# Reading an antibody interface on a bacterial endonuclease

Target, an endonuclease from the Bacteroidota/Chlorobiota group (possibly one domain of it): MFQVYALYSPRFDEIYIGYSTNAKKRLASHNNERNKSYTKRYRPWKIVFTEEFDTRSEAMRRERELKTAKGREYVWSKVKEMFG

Starting antibody, heavy and light variable domains, each chain numbered sequentially: VH: DVQLQESGPSLVKPSQTLSLTCSVTGDSIRNYGWSWIRKFPGNRLEYMGYVSRVGFTIYNPSLKSRISITRDTSKNQYYLDLNSVTTEDTATYYCANLALDYWGQGTLVTVSA VL: DIVLTQSPATLSVTPGNSVSLSCRASQSIGDFLHWYQQKSHESPRLLIKFASELESGIPSRFSGSGSGTDFTLSINSVETEDFGMYFCQQALSLLATFGGGTKLEIK

Co-folded model of the target and the binder:
């Protein structure tokens, strides 16, 4: 089971799209003070939504789709629904 | 370099609407979220709210019935409207980016009869 | 709501001495605490982000420590330019909140 997830940073008004086998554990990693990736500077992140897939290939395809201009519009519409 | 500057009246009468403009230079306001903050006499800071890059707003609950933050991306400006002001709204008003690392110079608004 | 309590309200110091300013949160906020300086007639200036990360361009005599609920801003060998207001700000919530400030003044 693979999850595609979208995150929102309220303090920077930023989104992040990724995939993993455990989106909740990945969120905790993004928010950890020992995070060494670029997502550290935008902490704290909040999950906007997750989508589940049976295979890695399906999750990777969906992640790429969400990272397109149209996909990012969809993510932002979900941010607006959740926080607006 | 991003620069912010507040403009608007320095004196507003009770019950009127306080209206301020923040002019932004150095980048497009559509790329970021933008905030209003005020400092009361006695040095208390209050975060008032923000407008997101996609236009939704989040307001301090203490102000939500009175506050409106809007923007005009063609002018690279965003605005504060605070309705039904009282003398308790006398403060220095700041615009800032959402991360609060770029601030305008501040503008003192006095609410007085 | 997260309440930040700063102490002392006023701190008098002779230049050259070192000081520590306290900020306490009403609930754990991890390392999501920033420090600002505001001198007379100026805008707030970010000093420290995430409790301990010195902002670019800020003198190394400033440092931050703490996590959870108790946070400290330290100034080693205070200079005359350091006098003014100091605010802590929590960065965990959707909306920022600020402490009541500590005024650092010349003794």
């Amino acid at each position: 089971m693979f999850q595609v997830y979208a995150l929102y940073s309220p303090r920077f008004d930023e989104i992040y799209i990724g995939y993993s086998t455990n989106a909740k554990k990945r969120l905790a990693s993004h928010n950890n003070e020992r995070n060494k990736s670029y997502t550290k500077r935008y902490r704290p992140w909040k999950i906007v939504f997750t989508e589940e897939f049976d295979t890695r290939s399906e999750a990777m395809r969906r992640e790429r789709e969400l990272k397109t201009a149209k996909g990012r519009e969809y993510v932002w519409s979900k941010v607006k629904e959740m926080f607006g | 370099d991003v620069q912010l500057q507040e403009s608007g009246p320095s004196l507003v009468k009770p019950s009127q609407t306080l209206s301020l403009t923040c002019s932004v230079t150095g980048d497009s306001i559509r790329n970021y979220g933008w905030s209003w903050i005020r400092k009361f006499p006695g040095n208390r800071l209050e975060y008032m709210g923000y407008v997101s890059r996609v236009g939704f707003t989040i307001y301090n609950p203490s102000l939500k019935s009175r506050i409106s933050i809007t923007r005009d991306t063609s002018k690279n400006q965003y605005y504060l409207d605070l309705n039904s002001v009282t003398t308790e709204d006398t403060a220095t008003y700041y615009c800032a980016n959402l991360a609060l690392d770029y601030w305008g110079q501040g503008t003192l608004v006095t609410v007085s009869a | 709501d997260i309440v930040l309590t700063q102490s002392p309200a006023t701190l008098s110091v002779t230049p050259g001495n070192s000081v520590s300013l306290s900020c306490r949160a009403s609930q754990s906020i991890g390392d999501f605490l920033h420090w600002y300086q505001q001198k007379s007639h100026e805008s707030p200036r970010l000093l420290i982000k995430f409790a301990s990360e010195l902002e670019s361009g800020i003198p190394s005599r400033f440092s931050g420590s703490g996590s959870g609920t108790d946070f400290t801003l330290s100034i080693n060998s205070v200079e005359t330019e350091d006098f003014g207001m100091y605010f802590c700000q929590q960065a965990l919530s959707l909306l920022a909140t600020f402490g009541g400030g500590t005024k650092l003044e010349i003794k």

Every structure and every binding outcome below is computed; no laboratory affinity measurement supports any of them.

## Trial 1: Four edits in four loops

What happens when heavy-chain glycine 33 to serine is combined with light-chain phenylalanine 32 to isoleucine, phenylalanine 50 to leucine and leucine 94 to phenylalanine? Gly33, in the first heavy-chain loop, only grazes the target's Asp13. Light-chain Phe32 lies on the target's Arg43 and Pro44, Phe50 on Arg43, and Leu94 on Pro10 and Phe83.

Result: The set is predicted to bind far worse, and the starting design remains the current lead. The model finds no dependable placement, so no new contacts can be read. Losing two aromatic rings near Arg43 may contribute, but the edits cannot be separated.

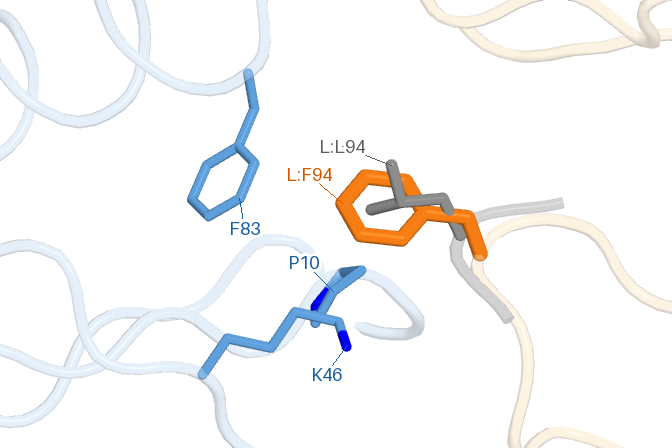
Light-chain leucine 94 to phenylalanine, old side chain gray and new one orange, with the target's Pro10, Lys46 and Phe83 in blue. The close-ups each come from a single predicted structure, whose polar contacts are dashed; the text goes by what most predictions agree on, which may be fewer bonds.

## Trial 2: The second heavy-chain loop and the first light-chain loop

Can smaller side chains serve here? The edits are heavy-chain valine 54 to alanine and phenylalanine 56 to isoleucine, with light-chain aspartate 31 to serine and phenylalanine 32 to tyrosine. Val54 packs against the target's Trp76, and Phe56 covers Val79, Lys80 and Gly84. Light-chain Asp31 forms a salt bridge with Arg43, though it sits near the like-charged Glu33; Phe32 rests on Arg43 and Pro44.

Result: Predicted affinity falls sharply, and the current lead stands. The antibody shifts on the target. Ala54 now meets Val79 and Lys80, Ile56 meets Phe83 and Gly84, Ser31 holds nothing steadily, and Tyr32 moves to Phe12 and Arg41. Heavy-chain Tyr50 loses its hydrogen bond to the target's Tyr8. Uncharged serine cannot replace aspartate's salt bridge, which may be part of the cause.

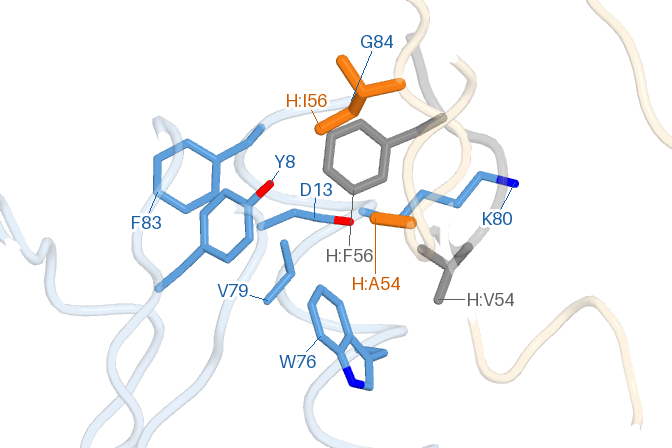
Heavy-chain valine 54 to alanine and phenylalanine 56 to isoleucine, near the target's Tyr8, Asp13, Trp76, Val79, Lys80, Phe83 and Gly84.

## Trial 3: A charge in the third heavy-chain loop

What does heavy-chain leucine 98 to glutamate do on its own? Leu98 packs against the target's Arg11, Phe12 and Asp13, and its backbone hydrogen-bonds to Arg11.

Result: This single edit ranks far lower, so Leu98 stays in the current lead. No trustworthy arrangement emerges. Glutamate's negative charge would probably be unwelcome beside Asp13, although nearby Arg11 could offset some of that.

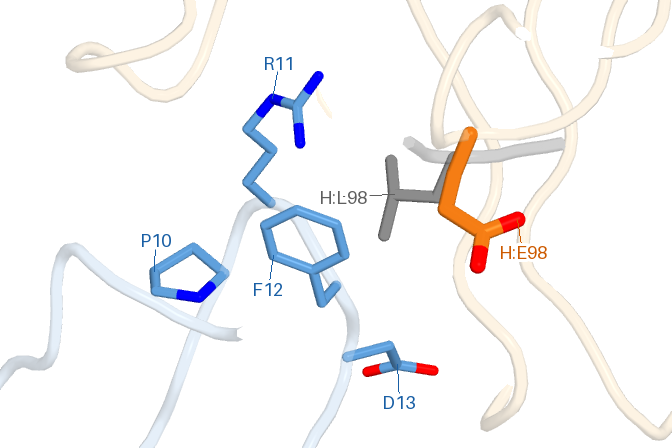
Heavy-chain leucine 98 to glutamate, beside the target's Pro10, Arg11, Phe12 and Asp13.

## Trial 4: Ring or no ring

Is any greasy side chain enough at heavy-chain position 56? The only edit is phenylalanine 56 to leucine, in the second loop, where the ring packs on the target's Val79, Lys80 and Gly84.

Result: The edit is predicted to impair binding severely, and the current lead keeps Phe56. The new contacts cannot be read with any assurance. Leucine is hydrophobic but has no aromatic ring, so the ring itself probably matters here.

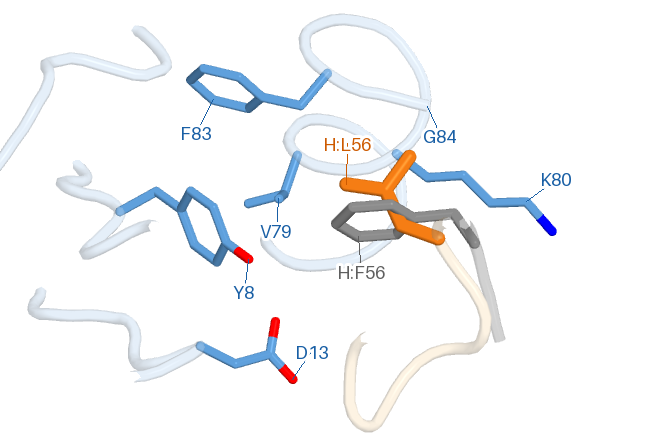
Heavy-chain phenylalanine 56 to leucine, laid onto the earlier design's pose, with the target's Tyr8, Asp13, Val79, Lys80, Phe83 and Gly84.

## Trial 5: Moving the charges around

Can the interface tolerate a redistribution of charge? Heavy-chain arginine 53 to asparagine and valine 54 to phenylalanine join light-chain phenylalanine 50 to glutamate and glutamate 53 to tyrosine. Arg53 forms salt bridges with the target's Asp13 and Glu14 and also packs on Trp76, as Val54 does. Light-chain Phe50 lies on Arg43, while Glu53 pairs with Lys40.

Result: Predicted affinity is essentially unchanged, so the current lead is kept. Asn53 still hydrogen-bonds to Asp13, Phe54 still packs on Trp76, and light-chain Glu50 gains salt bridges with Arg11 and Arg43. Tyr53 makes only slight contact with Glu33 and Lys40. The new ionic contacts may roughly repay the lost ones.

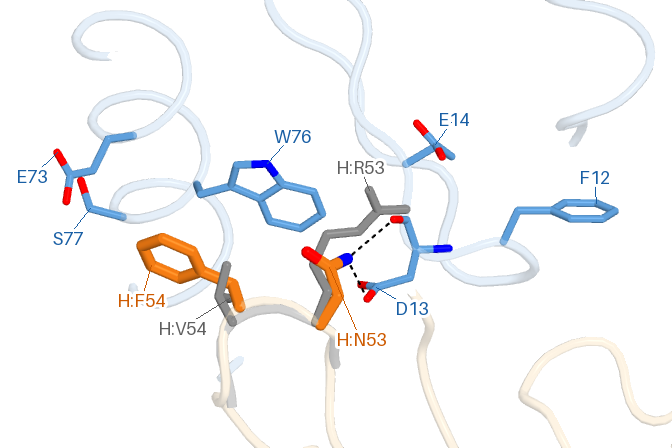
Heavy-chain arginine 53 to asparagine and valine 54 to phenylalanine, with the target's Phe12, Asp13, Glu14, Glu73, Trp76 and Ser77.

## Trial 6: Larger side chains in the heavy chain

Is there room for more bulk? Heavy-chain tyrosine 50 to arginine, isoleucine 58 to phenylalanine and leucine 98 to tyrosine are tried with light-chain phenylalanine 50 to isoleucine. Heavy-chain Tyr50 hydrogen-bonds to the target's Tyr8, Ile58 packs on Phe83, and Leu98 covers Arg11, Phe12 and Asp13. Light-chain Phe50 touches Arg43.

Result: The group is predicted to bind much worse, leaving the current lead in place. Its placement is too uncertain to interpret. Added size at three heavy-chain positions may crowd the interface, but no single edit can be blamed.

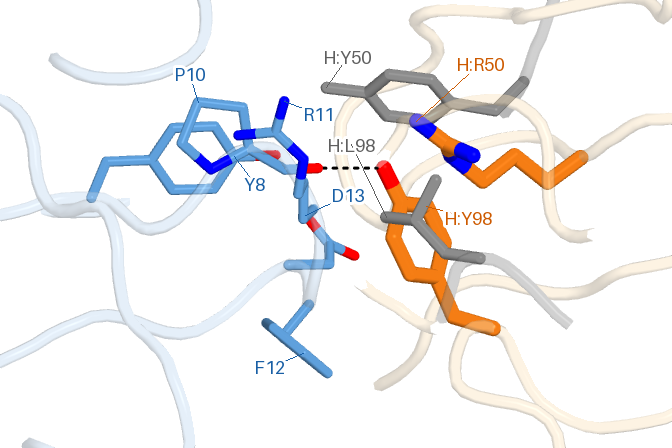
Heavy-chain tyrosine 50 to arginine and leucine 98 to tyrosine, near the target's Tyr8, Pro10, Arg11, Phe12 and Asp13.

## Trial 7: Rings over an arginine

What if the light chain gives up both rings near Arg43? Light-chain phenylalanine 32 to methionine and phenylalanine 50 to glycine accompany heavy-chain glycine 33 to glutamine. The two rings pack on the target's Arg43, Phe32 also reaching Pro44; heavy-chain Gly33 lies lightly against Asp13.

Result: It ranks far lower, and the current lead is untouched. No new contact can be assigned reliably. Glycine has no side chain with which to cover Arg43, a plausible share of the loss.

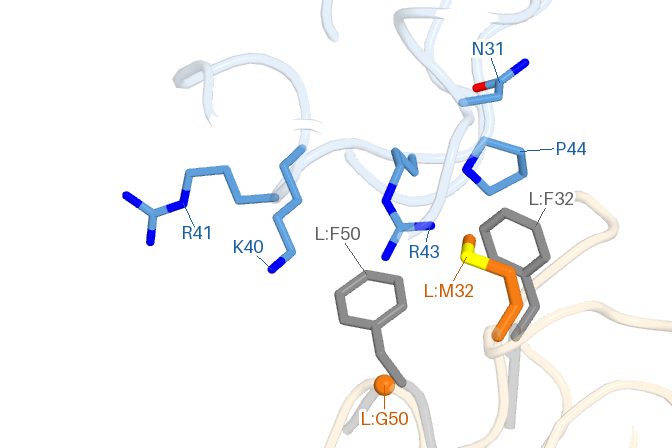
Light-chain phenylalanine 32 to methionine and phenylalanine 50 to glycine, laid onto the earlier design's pose, with the target's Asn31, Lys40, Arg41, Arg43 and Pro44.

## Trial 8: Shifting a ring along the light chain

Can a ring at light-chain position 91 stand in for one at 32? The edits are light-chain phenylalanine 32 to asparagine and alanine 91 to phenylalanine, plus heavy-chain asparagine 31 to phenylalanine and valine 54 to alanine. Light-chain Phe32 packs on the target's Arg43 and Pro44, and Ala91 skims Arg11 and Pro44. Heavy-chain Asn31 has no lasting contact; Val54 meets Trp76.

Result: Predicted affinity falls clearly, though less than in the steepest losses, and the current lead holds. Phe91 packs on Arg11 and Pro44, but Asn32 only brushes Pro44. Heavy-chain Phe31 still touches nothing steadily, and Ala54 stays on Trp76. Small, polar asparagine probably covers less of the surface than phenylalanine did.

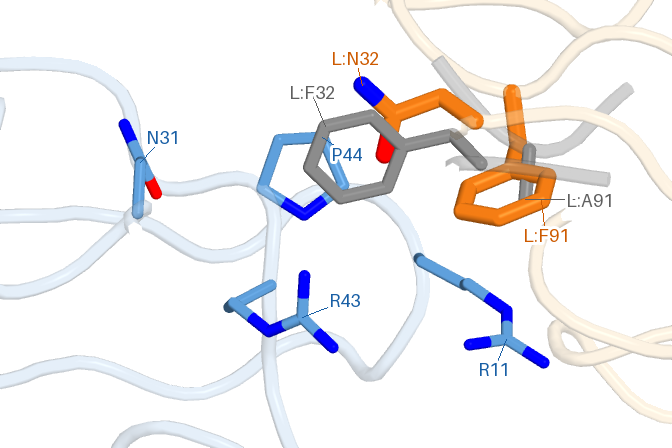
Light-chain alanine 91 to phenylalanine and phenylalanine 32 to asparagine, with the target's Arg11, Asn31, Arg43 and Pro44.

## Trial 9: Trimming the hydrophobic contacts

How much greasy surface can go? Heavy-chain glycine 33 to proline and phenylalanine 56 to threonine meet light-chain leucine 92 to glycine and leucine 94 to lysine. Gly33 is close to the target's Asp13, and Phe56 covers Val79, Lys80 and Gly84. Light-chain Leu92 packs on Pro44, Leu94 on Pro10 and Phe83.

Result: The combination is predicted to diminish binding drastically; the current lead remains. The modelled complex is too unsettled to show new contacts. Three hydrophobic side chains give way to smaller or charged ones, a likely but unseparated cause.

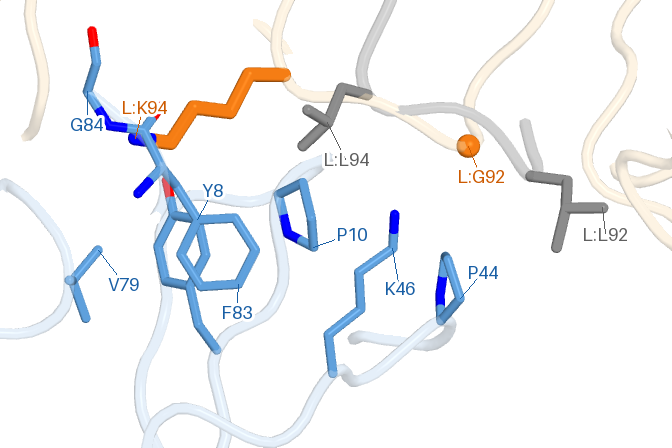
Light-chain leucine 94 to lysine and leucine 92 to glycine, near the target's Tyr8, Pro10, Pro44, Lys46, Val79, Phe83 and Gly84.

## Trial 10: Reshaping the third light-chain loop

What do light-chain leucine 94 to phenylalanine and alanine 96 to proline do alongside heavy-chain valine 54 to methionine? Leu94 packs on the target's Pro10 and Phe83, Ala96 hardly meets Arg11, and Val54 packs on Trp76.

Result: The trio is predicted to improve binding and becomes the current lead, carrying Met54, Phe94 and Pro96 forward. Phe94 now packs on Tyr8 as well as Pro10 and Phe83, and its backbone hydrogen-bonds to Arg11. Pro96 packs on Arg11, while Met54 keeps Trp76. Larger hydrophobic side chains probably cover more of the target.

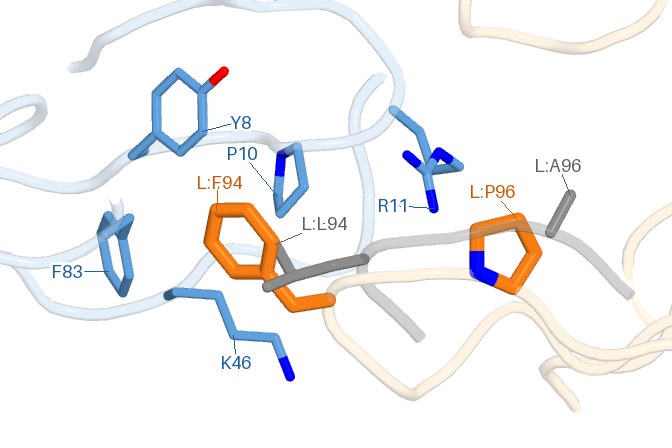
Light-chain leucine 94 to phenylalanine and alanine 96 to proline, with the target's Tyr8, Pro10, Arg11, Lys46 and Phe83.

## Trial 11: Rings in, ring out

Would aromatic residues suit the heavy chain's centre? Arginine 53 to phenylalanine and leucine 98 to tryptophan are combined with light-chain phenylalanine 94 to isoleucine. Arg53 pairs with the target's Glu14 and contacts Asp13; Leu98 packs on Arg11, Phe12 and Asp13. Light-chain Phe94 covers Tyr8, Pro10 and Phe83.

Result: Predicted binding drops steeply, and the current lead is retained. No stable picture of the contacts results. Phenylalanine cannot form arginine's salt bridge, which may account for some of the loss.

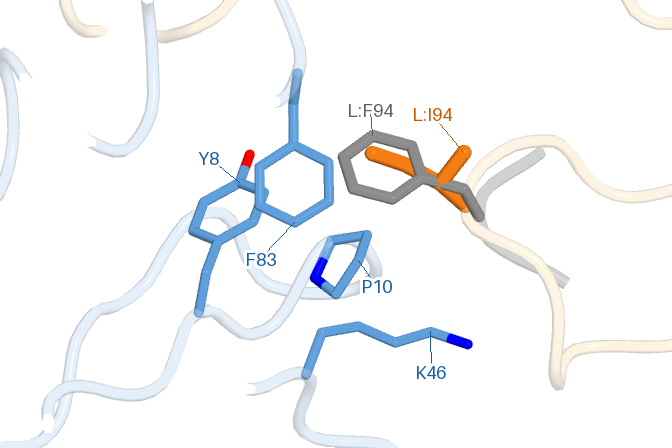
Light-chain phenylalanine 94 to isoleucine, beside the target's Tyr8, Pro10, Lys46 and Phe83.

## Trial 12: One carbon fewer

Does a slight trim matter? Heavy-chain isoleucine 58 to valine stands alone, in the second loop, where Ile58 packs on the target's Phe83.

Result: The edit ranks higher, and Val58 enters the current lead. Yet Val58 touches Phe83 only lightly, so the contacts do not explain the gain. The smaller side chain may simply relieve crowding.

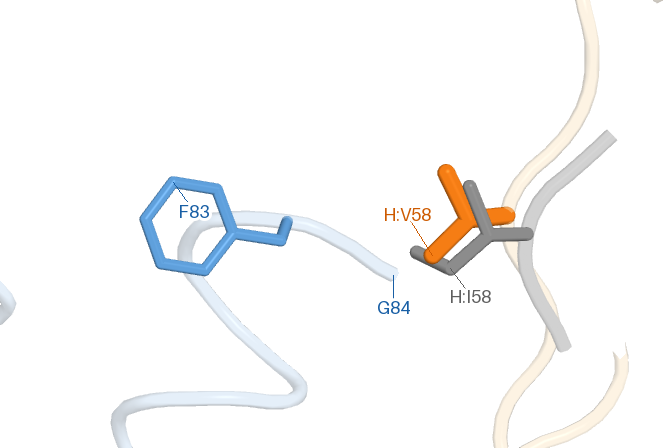
Heavy-chain isoleucine 58 to valine, near the target's Phe83 and Gly84.

## Trial 13: Polar groups at the centre

Can polarity replace grease? Heavy-chain arginine 53 to lysine and leucine 98 to asparagine come with light-chain phenylalanine 32 to tyrosine and alanine 91 to glycine. Arg53 has a salt bridge with the target's Glu14 and packs on Asp13 and Trp76; Leu98 packs on Arg11 and Asp13. Light-chain Phe32 lies on Arg43 and Pro44, and Ala91 grazes Pro44.

Result: Predicted affinity rises, and all four edits join the current lead. Lys53 keeps the Glu14 salt bridge. The Asn98 side chain hydrogen-bonds to Pro10's backbone, and that of Tyr32 to Asn31's backbone while still packing on Arg43 and Pro44. Gly91's backbone bonds to Arg11. Polar groups that add hydrogen bonds without losing key charges are a likely reason, though credit is shared.

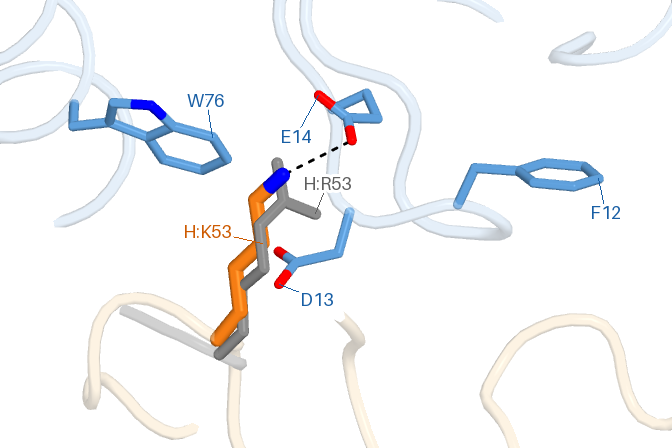
Heavy-chain arginine 53 to lysine, with the target's Phe12, Asp13, Glu14 and Trp76.

## Trial 14: More positive charge by Arg11

What follows from heavy-chain phenylalanine 56 to tyrosine with light-chain aspartate 31 to leucine, glycine 91 to lysine and proline 96 to arginine? Phe56 now packs on the target's Tyr8, Trp76, Val79 and Lys80. Light-chain Asp31 pairs with Arg43, Gly91's backbone bonds to Arg11, and Pro96 sits near Arg11.

Result: This set is predicted to bind far worse, so the current lead does not change. Its contacts cannot be read. Lysine and arginine would probably repel Arg11, while leucine gives up the Arg43 salt bridge.

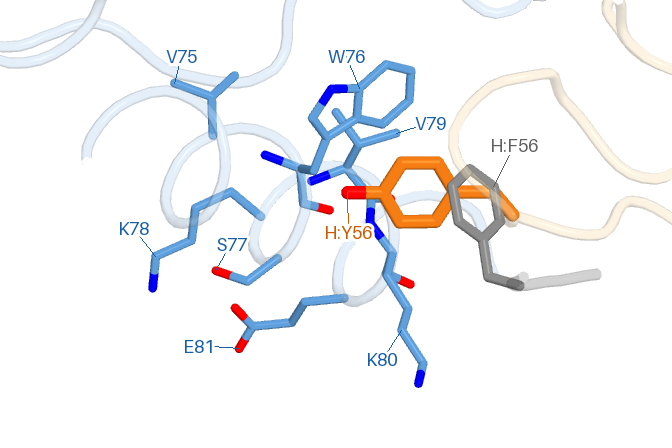
Heavy-chain phenylalanine 56 to tyrosine, laid onto the earlier design's pose, with the target's Val75, Trp76, Ser77, Lys78, Val79, Lys80 and Glu81.

## Trial 15: Removing a hydroxyl, a charge and a proline

How do heavy-chain tyrosine 50 to phenylalanine, light-chain aspartate 31 to phenylalanine and light-chain proline 96 to glycine fare together? Tyr50 hydrogen-bonds to the target's Tyr8, Asp31 pairs with Arg43, and Pro96 lies close to Arg11.

Result: The trio ranks far lower, and the current lead stays. Heavy-chain Phe50 scarcely meets Tyr8, light-chain Phe31 packs on Asn32, Glu33 and Arg43, and Gly96 holds nothing. Backbone hydrogen bonds from light-chain positions 91, 93 and 94 to Arg11 also vanish. Phenylalanine can supply neither tyrosine's hydroxyl nor aspartate's charge, a probable part of the loss.

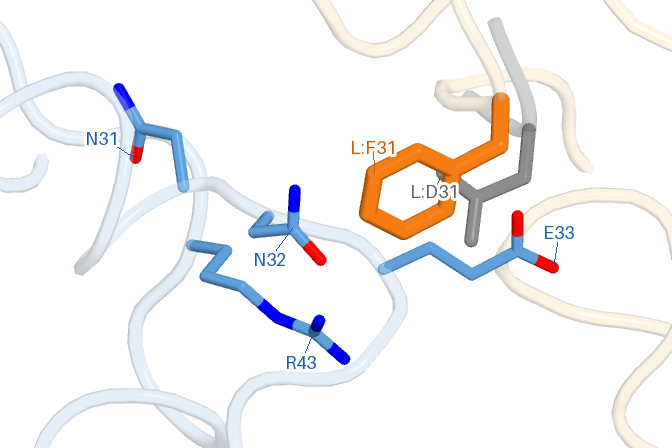
Light-chain aspartate 31 to phenylalanine, near the target's Asn31, Asn32, Glu33 and Arg43.

## The overall best

The best design is the one reached in Trial 13, predicted to bind far better than the start. It carries heavy-chain Lys53, Met54, Val58 and Asn98, and light-chain Tyr32, Gly91, Phe94 and Pro96.

Final antibody, heavy and light variable domains: VH: DVQLQESGPSLVKPSQTLSLTCSVTGDSIRNYGWSWIRKFPGNRLEYMGYVSKMGFTVYNPSLKSRISITRDTSKNQYYLDLNSVTTEDTATYYCANNALDYWGQGTLVTVSA VL: DIVLTQSPATLSVTPGNSVSLSCRASQSIGDYLHWYQQKSHESPRLLIKFASELESGIPSRFSGSGSGTDFTLSINSVETEDFGMYFCQQGLSFLPTFGGGTKLEIK

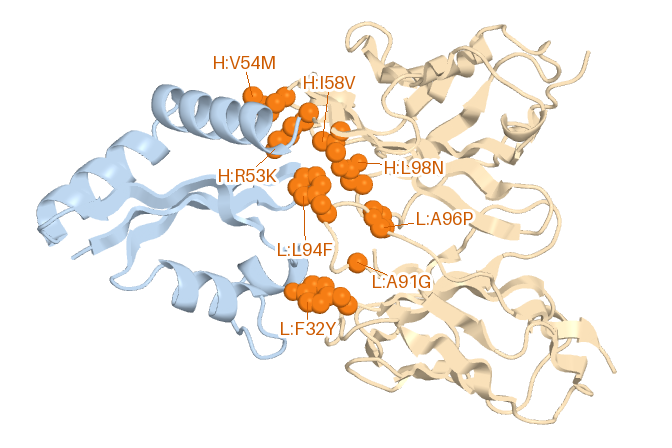
The whole final complex, target pale blue and binder pale orange, with side chains that differ from the start shown as orange spheres.

## What this target wants from a binder

The predictions favor an aromatic, purely hydrophobic residue at heavy-chain 56, over the target's Trp76, Val79 and Lys80. Leucine alone fails there by a wide margin; isoleucine, threonine and tyrosine fall only in company. Valine at 58 is the other lesson from a lone edit: smaller is favored.

At heavy-chain 53, a positive residue facing Glu14 is the safest reading, though asparagine holds level within a group. Position 54 favors methionine against Trp76. Position 98 seems to want small and polar: asparagine arrives with a gain, glutamate alone is strongly disfavored, and tyrosine and tryptophan appear only in losing groups. Tyr50, beside Tyr8, and Gly33 are best left alone, since every set that changes them falls far.

On the light chain, keep Asp31 for Arg43, and an aromatic at 32 over Arg43 and Pro44. Tyrosine at 32 appears in both a loss and a gain, so its neighbors matter. The same is true of phenylalanine at 94, which suits the hydrophobic patch of Tyr8, Pro10 and Phe83. Position 50 favors phenylalanine, with glutamate a possible alternative near the arginines. Glycine at 91 and proline at 96 fit beside Arg11, where added positive charge is best avoided. Most of these lessons come from edits made together, so they are leads to test singly.